# Designing a minibinder against a DUF600 family protein

The binder covers an exposed β-strand of the target, the loop leading into it and the neighboring helices, a surface that mixes hydrophobic and acidic side chains. The target is a DUF600 family protein from Eubacteriales, possibly a single domain of it, and the binder is an 85-residue minibinder. Every structure here is computed, and every gain, loss or tie is an estimate, not a measurement.

Target sequence: MIFEDAFTEKQSEIISMFLEVIGDNVDTIYVFIQSDEWSAMETCAFGVKGSILGNLEAGISDKDILEIFDVIEDEIIPELEDICKEYDMPMPQEFRYVYNVASGAFDSNYRYGEELSALEDYNSGIEAQKWIDSFKV

Starting binder: QLPPTIFIFRERVTKDGKEVEVVLKVRRNEDGTYELIDASVTGDDDEDEDEFEVVDDEEEDEIVIFINGYKITLTKFNAFVIIEV

Modelled complex:
Amino acid sequence: MIFEDAFTEKQSEIISMFLEVIGDNVDTIYVFIQSDEWSAMETCAFGVKGSILGNLEAGISDKDILEIFDVIEDEIIPELEDICKEYDMPMPQEFRYVYNVASGAFDSNYRYGEELSALEDYNSGIEAQKWIDSFKV
Amino acid sequence: QLPPTIFIFRERVTKDGKEVEVVLKVRRNEDGTYELIDASVTGDDDEDEDEFEVVDDEEEDEIVIFINGYKITLTKFNAFVIIEV
């Protein structure tokens, strides 16, 4: 198994968890993850008929979302770190996912520690807000 | 505007040579302000169940959380987290 396969398979587990909790009304899943040794933040949003909604408006409980975030931080991120270490590849500190439910299209974008540390006033909440807003028409 | 959705923020800090982990579970409201759902601190042997007090500081647009001897300040509009021991 090569690095790209191992890394992508682990990331797909995140989307699979969301697919287990969304209803038929959700057409797009947006996930923003920031994580490093000292700080982390996870958030998400959902596309529904041309609007971007939070979990409650999309019909998804806080409990379900918080359980997914706990698994991401406690299990998925450490496993991704181990994969990166095994293959001598840099570990991203910021992940941005867009998943189209009907087509199965999965778009992932990453930023790394060198990039983030060069930003003067990095704030993960603001970055997530800017990113999700960029998809609104 | 970010839609009203759930955020988890996790910060690791060192207090008295011990690493502790602070977790805040918050909701971002439609008006862009953040609301606390839950707070916890782990790695402090003195506490197995986390009880917290919340003060809404309307003058500074902050939520101040007191938990296990920590003072945590959450800014309402951009979710900056400041931890004081």

Each step applies its edits to the current lead, initially the starting binder, and is compared with that lead. Edited residues always belong to the binder.

## Step 1: aspartate in place of Glu11, glutamate in place of Arg28, methionine in place of Phe80

Glu11, in the binder's first strand, rests against target Ser39. Arg28, in the second, meets target Gln129, and Phe80, in the seventh, grazes target Asn123.

Predicted binding is essentially unchanged, so the edits are dropped. Glu28 hydrogen-bonds to target Gln129, while Asp11 makes only glancing contact and Met80 nothing steady. These positions appear peripheral.

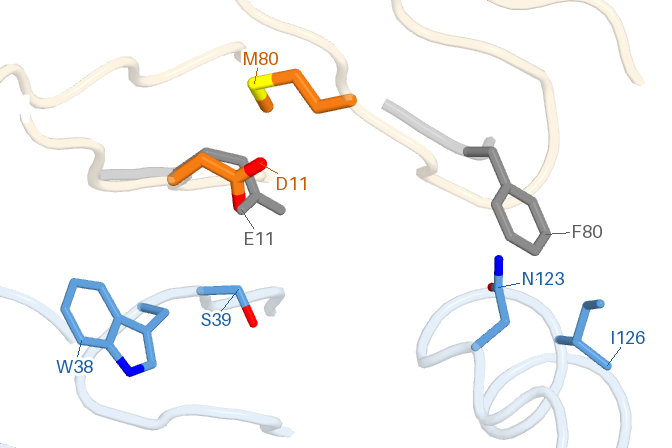
Aspartate in place of Glu11 and methionine in place of Phe80 near target Ser39 and Asn123, with old side chains gray, new ones orange and target residues blue. Throughout, dashed lines are the polar contacts of just the one model drawn; the text goes by what most predictions agree on, which may be fewer bonds.

## Step 2: leucine in place of Pro3, valine in place of Ile6

Pro3, in the N-terminal loop, contacts target Ile52, Leu53 and Ile132. Ile6, in the first strand, bonds through its backbone to target Thr43 and lies against target Asp62, Ile65, Leu66 and Phe69.

The pair is predicted to boost binding, and this design becomes the current lead. Leu3 reaches target Ala45, Leu53, Gly54 and Ile132. Val6 keeps its predecessor's contacts except target Phe69. Leucine may fill its hydrophobic patch better, or the smaller valine may seat the strand more comfortably.

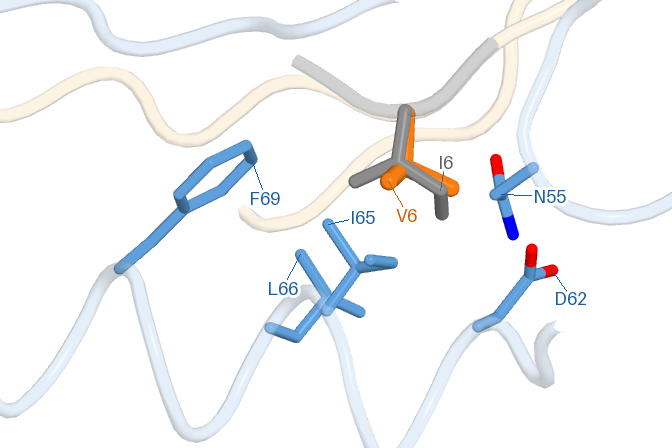
Valine in place of Ile6, with target Asp62, Ile65, Leu66 and Phe69.

## Step 3: lysine in place of Ile8, glutamine in place of Glu11, arginine in place of Lys25

Ile8 pairs backbones with target Glu42 and touches target Phe69, while Glu11 meets target Ser39. Lys25, in the second strand, contacts target Leu66 and forms a salt bridge with target Asp70.

No real change in binding is predicted, and the lead stands. Lys8 adds a salt bridge to target Asp70, Arg25 copies lysine's contacts, and Gln11 only brushes the surface. An exposed ion pair may hardly repay the cost of displacing water.

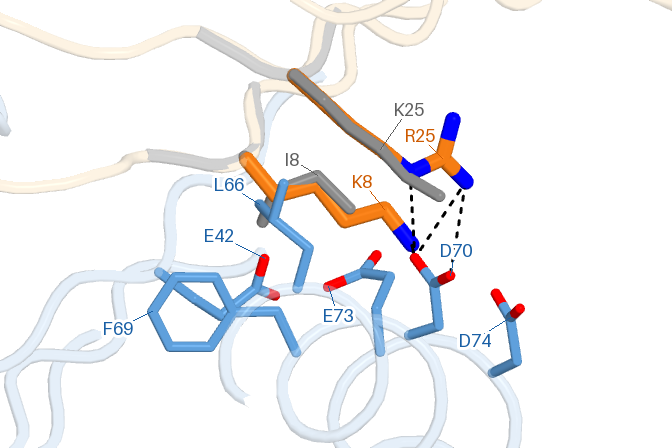
Lysine in place of Ile8 and arginine in place of Lys25, with target Leu66, Phe69 and Asp70.

## Step 4: proline in place of Leu3, leucine in place of Ile8

Leu3 spans the patch from target Ala45 to Ile132, and Ile8 sits against target Glu42 and Phe69.

Modelled binding stays level, so neither edit is kept. Pro3 touches only target Leu53 and Gly54, but binder Leu2 picks up target Ile132, which may compensate. Leu8 preserves the strand pairing and the contact with target Phe69.

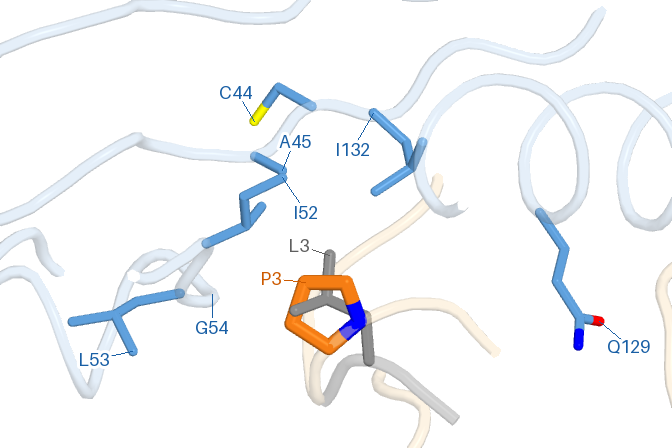
Proline in place of Leu3, with target Ala45, Leu53, Gly54 and Ile132.

## Step 5: leucine in place of Arg27, lysine in place of Ile37

Arg27, in the second strand, hydrogen-bonds to target Asn55, touches target Leu56 and pairs with target Asp62. Ile37, in the third, leans on target Leu66.

The lead stays, as the edits are predicted to leave binding about the same. Leu27 scarcely reaches the target, but Lys37 takes over the salt bridge to target Asp62, possibly offsetting the loss.

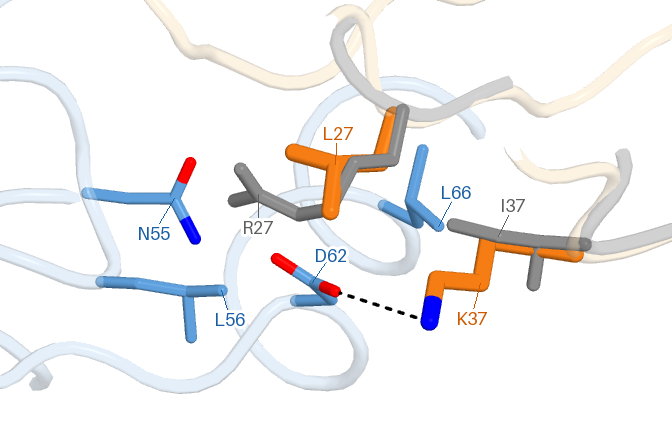
Leucine in place of Arg27 and lysine in place of Ile37, with target Leu56, Asp62 and Leu66.

## Step 6: lysine in place of Arg10, tryptophan in place of Phe80

Arg10, in the first strand, pairs backbones with target Ala40, hydrogen-bonds to the backbone of target Asp36 and Glu37, and bridges to target Glu73. Phe80 touches target Asn123.

The predicted effect is neutral, and both edits are discarded. Lys10 loses the bonds to target Asp36 and Glu37 but pairs with target Glu73 and Asp74, perhaps an even trade. Trp80 hardly meets the target.

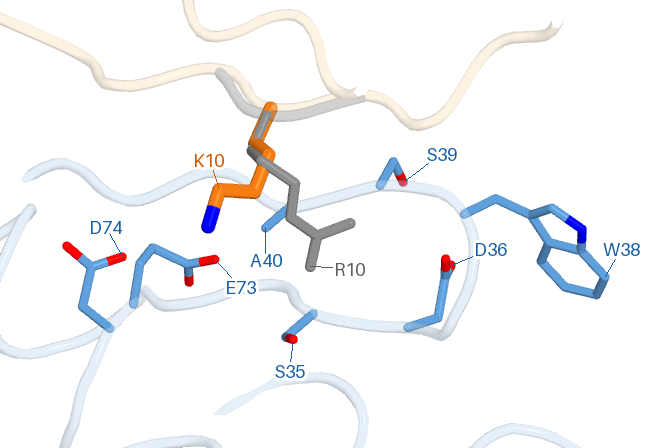
Lysine in place of Arg10, with target Asp36, Ala40, Glu73 and Asp74.

## Step 7: proline in place of Leu3, lysine in place of Arg10

Leu3 covers its hydrophobic patch, while Arg10 links target Asp36, Glu37 and Glu73.

Together these edits are predicted to diminish binding, and the lead is retained. Pro3 contacts just target Ile52 and Leu53, and Lys10 again trades hydrogen bonds for a bridge to target Asp74. Each was tolerated in other company, so loosening both ends of the strand at once may be the problem.

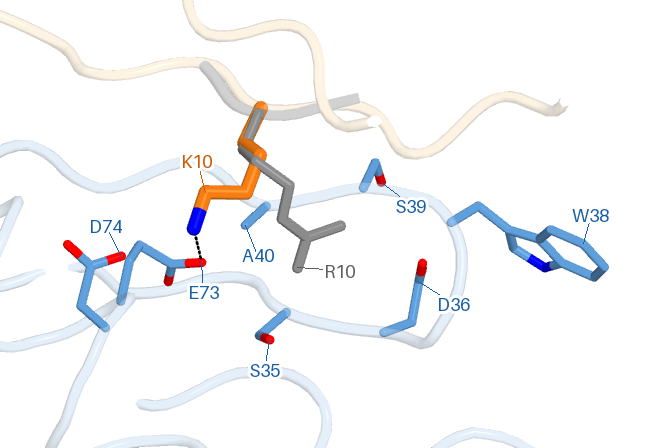
Lysine in place of Arg10, with target Asp36, Ser39, Glu73 and Asp74.

## Step 8: glutamate in place of Arg12, methionine in place of Arg27

Arg12, late in the first strand, bonds to the backbone of target Glu37 and both pairs with and rests on target Trp38. Arg27 engages target Asn55, Leu56 and Asp62.

The changes are predicted to diminish binding and are not kept. Glu12 holds target Trp38 but loses Glu37, and Met27 retains only target Leu56. Replacing both positive charges, one with a negative charge, probably suits this acidic surface poorly.

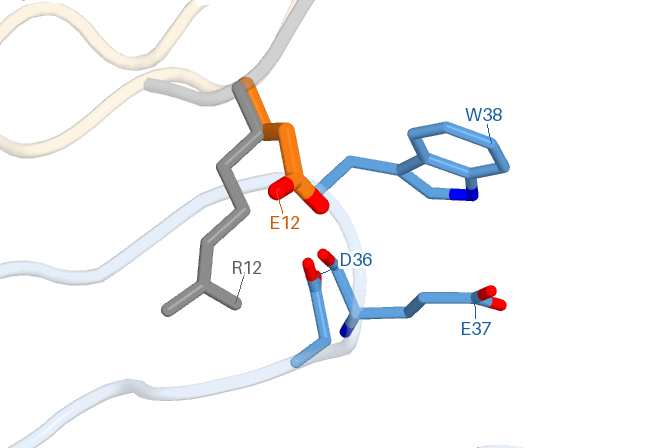
Glutamate in place of Arg12, with target Asp36, Glu37 and Trp38.

## Step 9: tyrosine in place of Phe7, leucine in place of Arg27

Phe7, in the first strand, lies across target Met41 and Thr43, and Arg27 bonds to target Asn55 and Asp62.

Binding is predicted to hold steady, leaving the lead as it is. Tyr7 makes the same contacts as phenylalanine. Leu27 gives up the polar bonds, this time without Lys37 to compensate, so that salt bridge seems dispensable. This points toward Glu12 as the likelier liability in step 8.

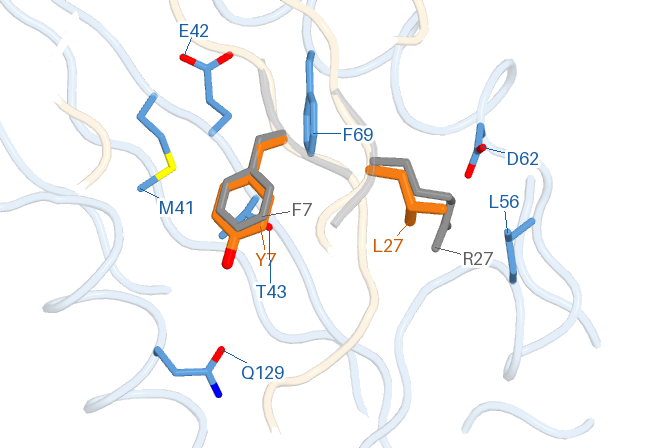
Tyrosine in place of Phe7 and leucine in place of Arg27, with target Met41, Thr43 and Leu56.

## Step 10: lysine in place of Ile8, glutamine in place of Glu11, lysine in place of Arg12

Ile8 contacts target Glu42 and Phe69, Glu11 target Ser39, and Arg12 target Glu37 and Trp38.

With no predicted shift in binding, the lead carries on. Lys8 bridges to target Asp70 and Glu73, and Gln11 remains marginal. Lys12 loses the bond to target Glu37 just as glutamate did, suggesting that charge matters more here than that bond.

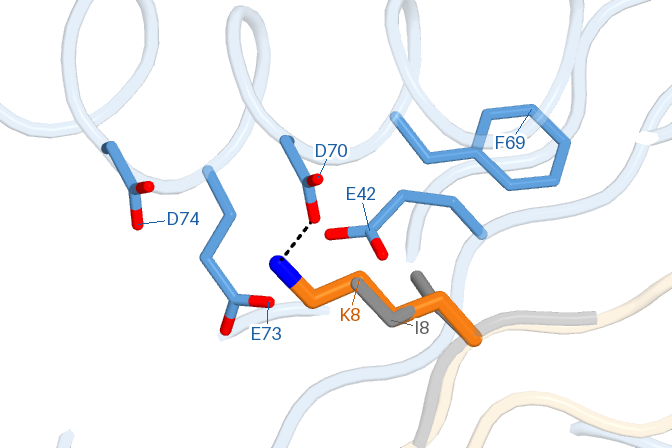
Lysine in place of Ile8, with target Phe69, Asp70 and Glu73.

## Step 11: tyrosine in place of Leu3, arginine in place of Ile8, tryptophan in place of Asn78

Leu3 occupies the patch around target Leu53, Ile8 meets target Phe69, and Asn78, in the seventh strand, touches target Ile126.

These edits make little difference to predicted binding and are set aside. Arg8 gains salt bridges to target Asp70 and Asp74, but Tyr3 keeps only target Ala45 and Ile132, and Trp78 merely skims the surface. Gains and losses may cancel.

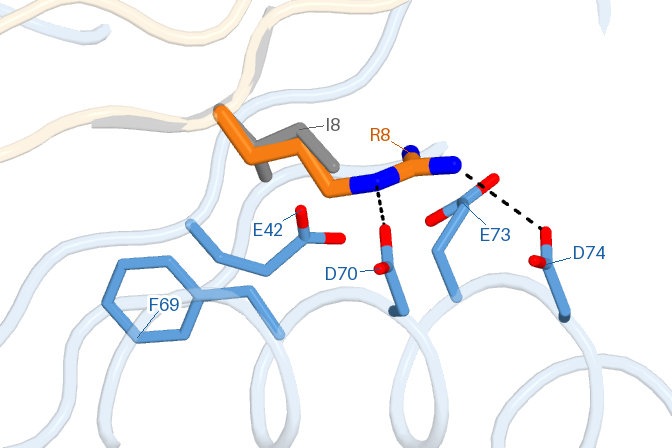
Arginine in place of Ile8, with target Phe69, Asp70 and Asp74.

## Step 12: methionine in place of Leu3, lysine in place of Arg10, lysine in place of Glu19

Leu3 sits on its patch and Arg10 bonds to target Asp36, Glu37 and Glu73. Glu19, in the second strand, has no lasting target contact.

The result is a predicted tie, and the lead remains. Met3 keeps leucine's contacts and adds target Ile52, Lys10 pairs with target Glu73 and Asp74, and Lys19 stays clear. Binder Arg12 now bonds to the backbone of target Asp36, perhaps covering for the missing arginine.

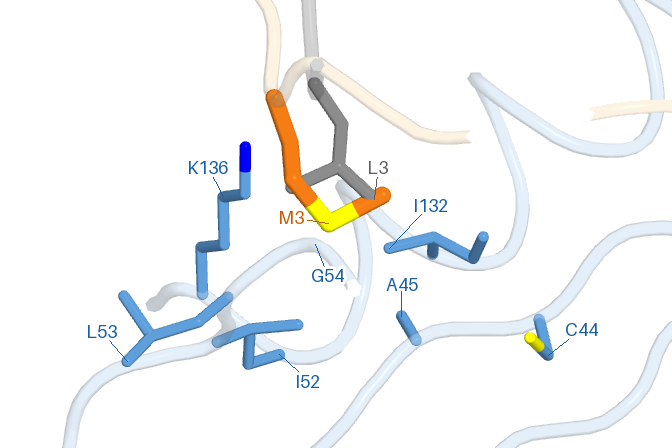
Methionine in place of Leu3, with target Ala45, Ile52, Leu53 and Ile132.

## Step 13: lysine in place of Pro4, methionine in place of Arg10, isoleucine in place of Thr14

Pro4, in the N-terminal loop, grazes target Glu57, and Thr14, in the first strand, grazes target Trp38. Arg10 bridges to target Glu73.

Computed binding hardly moves, so nothing is adopted. Met10 keeps the pairing with target Ala40 but loses arginine's polar side-chain bonds. Lys4 forms a salt bridge with target Glu57 and Ile14 settles against target Trp38, which may make up the difference.

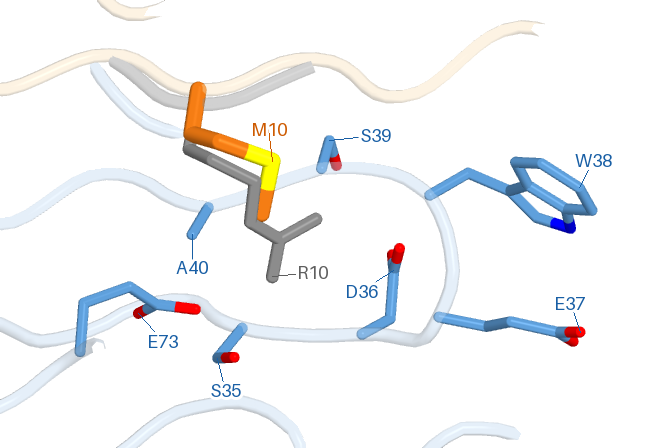
Methionine in place of Arg10, with target Ser39, Ala40 and Glu73.

## Step 14: phenylalanine in place of Leu3, tryptophan in place of Val6, histidine in place of Arg28

Leu3 lies on its patch, Val6 nestles against target Asp62, Ile65 and Leu66, and Arg28 hydrogen-bonds to target Gln129.

This combination is predicted to diminish binding sharply and is rejected. Phe3 makes only faint contact, His28 has none that lasts, and Trp6 bonds to target Asp62 but loses Ile65. Since tyrosine was tolerated at position 3 and glutamate at 28, crowding by tryptophan is a plausible cause, though it is not tested alone.

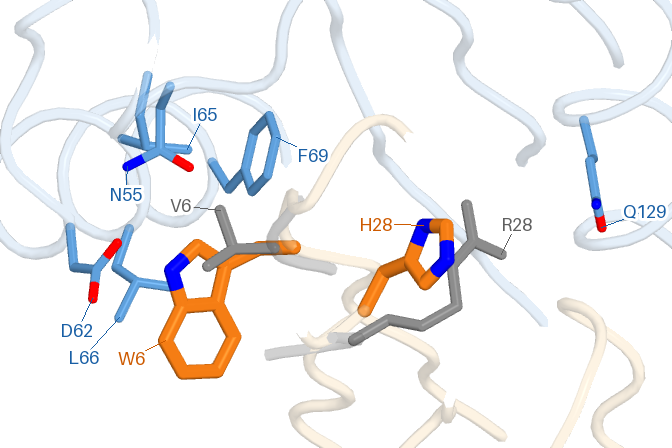
Tryptophan in place of Val6 and histidine in place of Arg28, with target Asp62, Ile65 and Gln129.

## Step 15: arginine in place of Ile8, alanine in place of Val20

Ile8 touches target Glu42 and Phe69, whereas Val20, in the second strand, makes no consistent contact.

Neither a gain nor a loss in binding is predicted, and the lead is unchanged. Arg8 again bridges to target Asp70 and Asp74. With Ala20 away from the interface, this is the clearest sign that those bridges add little.

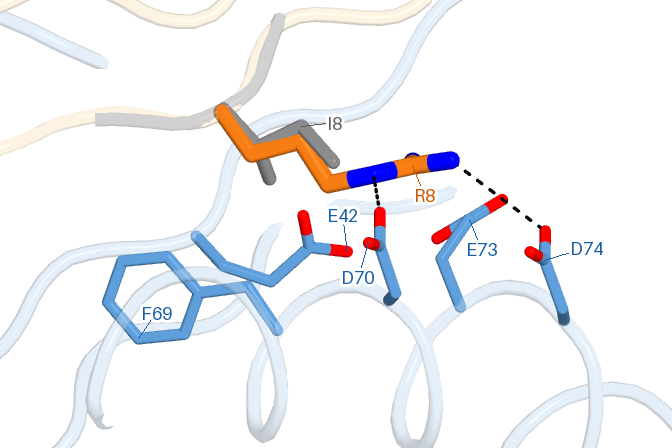
Arginine in place of Ile8, with target Asp70, Glu73 and Asp74.

## Step 16: methionine in place of Leu3, lysine in place of Asn78

Leu3 contacts target Ala45, Leu53, Gly54 and Ile132, and Asn78 rests on target Ile126.

Predicted binding matches that of the lead, which stays. Met3 again extends to target Ile52, and Lys78 still meets target Ile126. Both flexible side chains seem to be adequate substitutes.

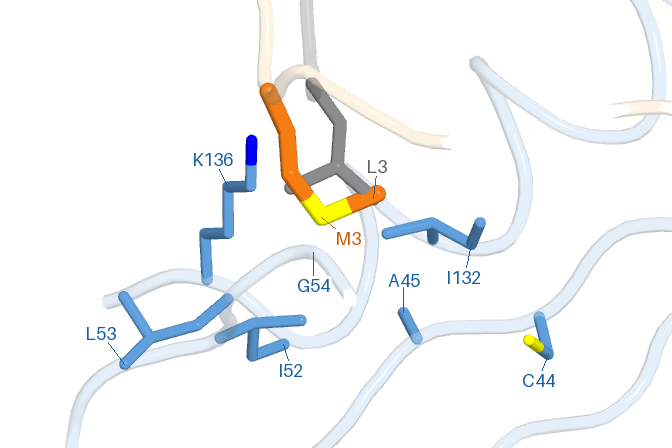
Methionine in place of Leu3, with target Ile52, Leu53, Gly54 and Ile132.

## Step 17: tyrosine in place of Thr5, leucine in place of Asn78

Thr5, at the start of the first strand, hydrogen-bonds to the backbone of target Cys44. Asn78 touches target Ile126.

These substitutions are predicted to diminish binding, so the lead is kept. Tyr5 loses that bond and leans on target Ile132, while binder Leu3 loses target Ala45 and Ile132. Leu78 preserves its contact, making the bulky ring the likelier cause.

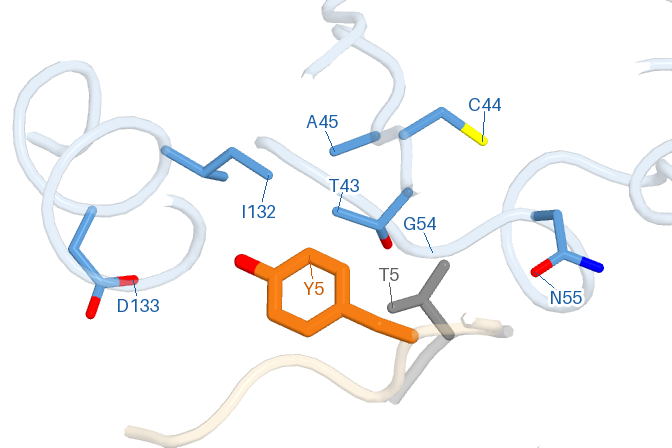
Tyrosine in place of Thr5, with target Cys44, Ala45 and Ile132.

## Step 18: lysine in place of Ile8, leucine in place of Phe9, glutamine in place of Arg27

Ile8 meets target Glu42 and Phe69, and its neighbor Phe9 rests on target Met41. Arg27 engages target Asn55, Leu56 and Asp62.

The three edits are predicted to boost binding and are carried forward. Lys8 bridges to target Asp70, Leu9 keeps target Met41, and Gln27 hydrogen-bonds to target Asn55 and Asp62. Binder Val6 also gains a backbone bond to target Asn55. Lys8 brought no gain in earlier combinations, so Leu9, Gln27 or the set as a whole may be responsible.

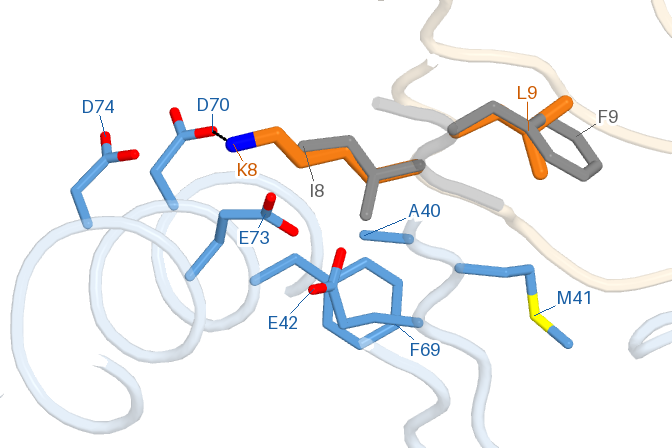
Lysine in place of Ile8 and leucine in place of Phe9, with target Met41, Phe69 and Asp70.

## The resulting design

The best design comes from step 18 and carries Leu3, Val6, Lys8, Leu9 and Gln27. Together these edits are predicted to boost binding greatly over the start, and the interface is modelled with confidence.

Final binder: QLLPTVFKLRERVTKDGKEVEVVLKVQRNEDGTYELIDASVTGDDDEDEDEFEVVDDEEEDEIVIFINGYKITLTKFNAFVIIEV

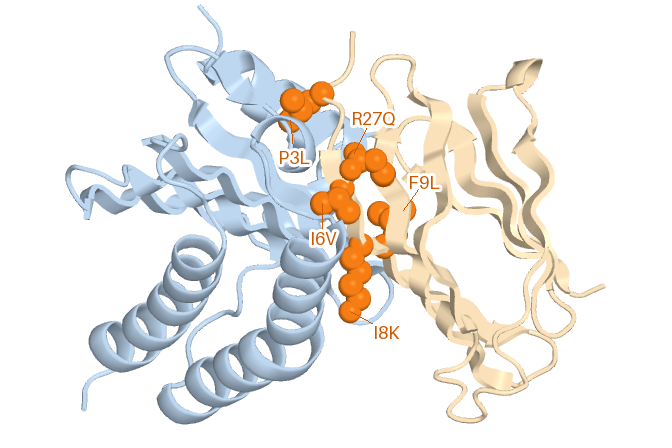
The whole final complex, with the target pale blue, the binder pale orange and side chains that differ from the start as orange spheres.

## What this target wants from a binder

The predictions favor a strand that pairs with the target's exposed edge, using the backbones of binder positions 6, 8, 10 and 12. Along it, they favor leucine or methionine at 3 near target Leu53, threonine at 5 to bond with target Cys44, and compact valine at 6 against target Ile65 and Leu66. An aromatic ring at 7 and leucine at 9 cover target Met41.

Positive side chains at 10, 12 and 25 suit the acidic surroundings, although extra salt bridges from position 8 appear to add little by themselves. Glutamine at 27 fits between target Asn55 and Asp62, while positions 11, 78 and 80 seem tolerant.

Judging from edits made in combination, the predictions argue against large rings at 5 or 6, a negative charge at 12, and giving up Leu3 and Arg10 together for proline and lysine.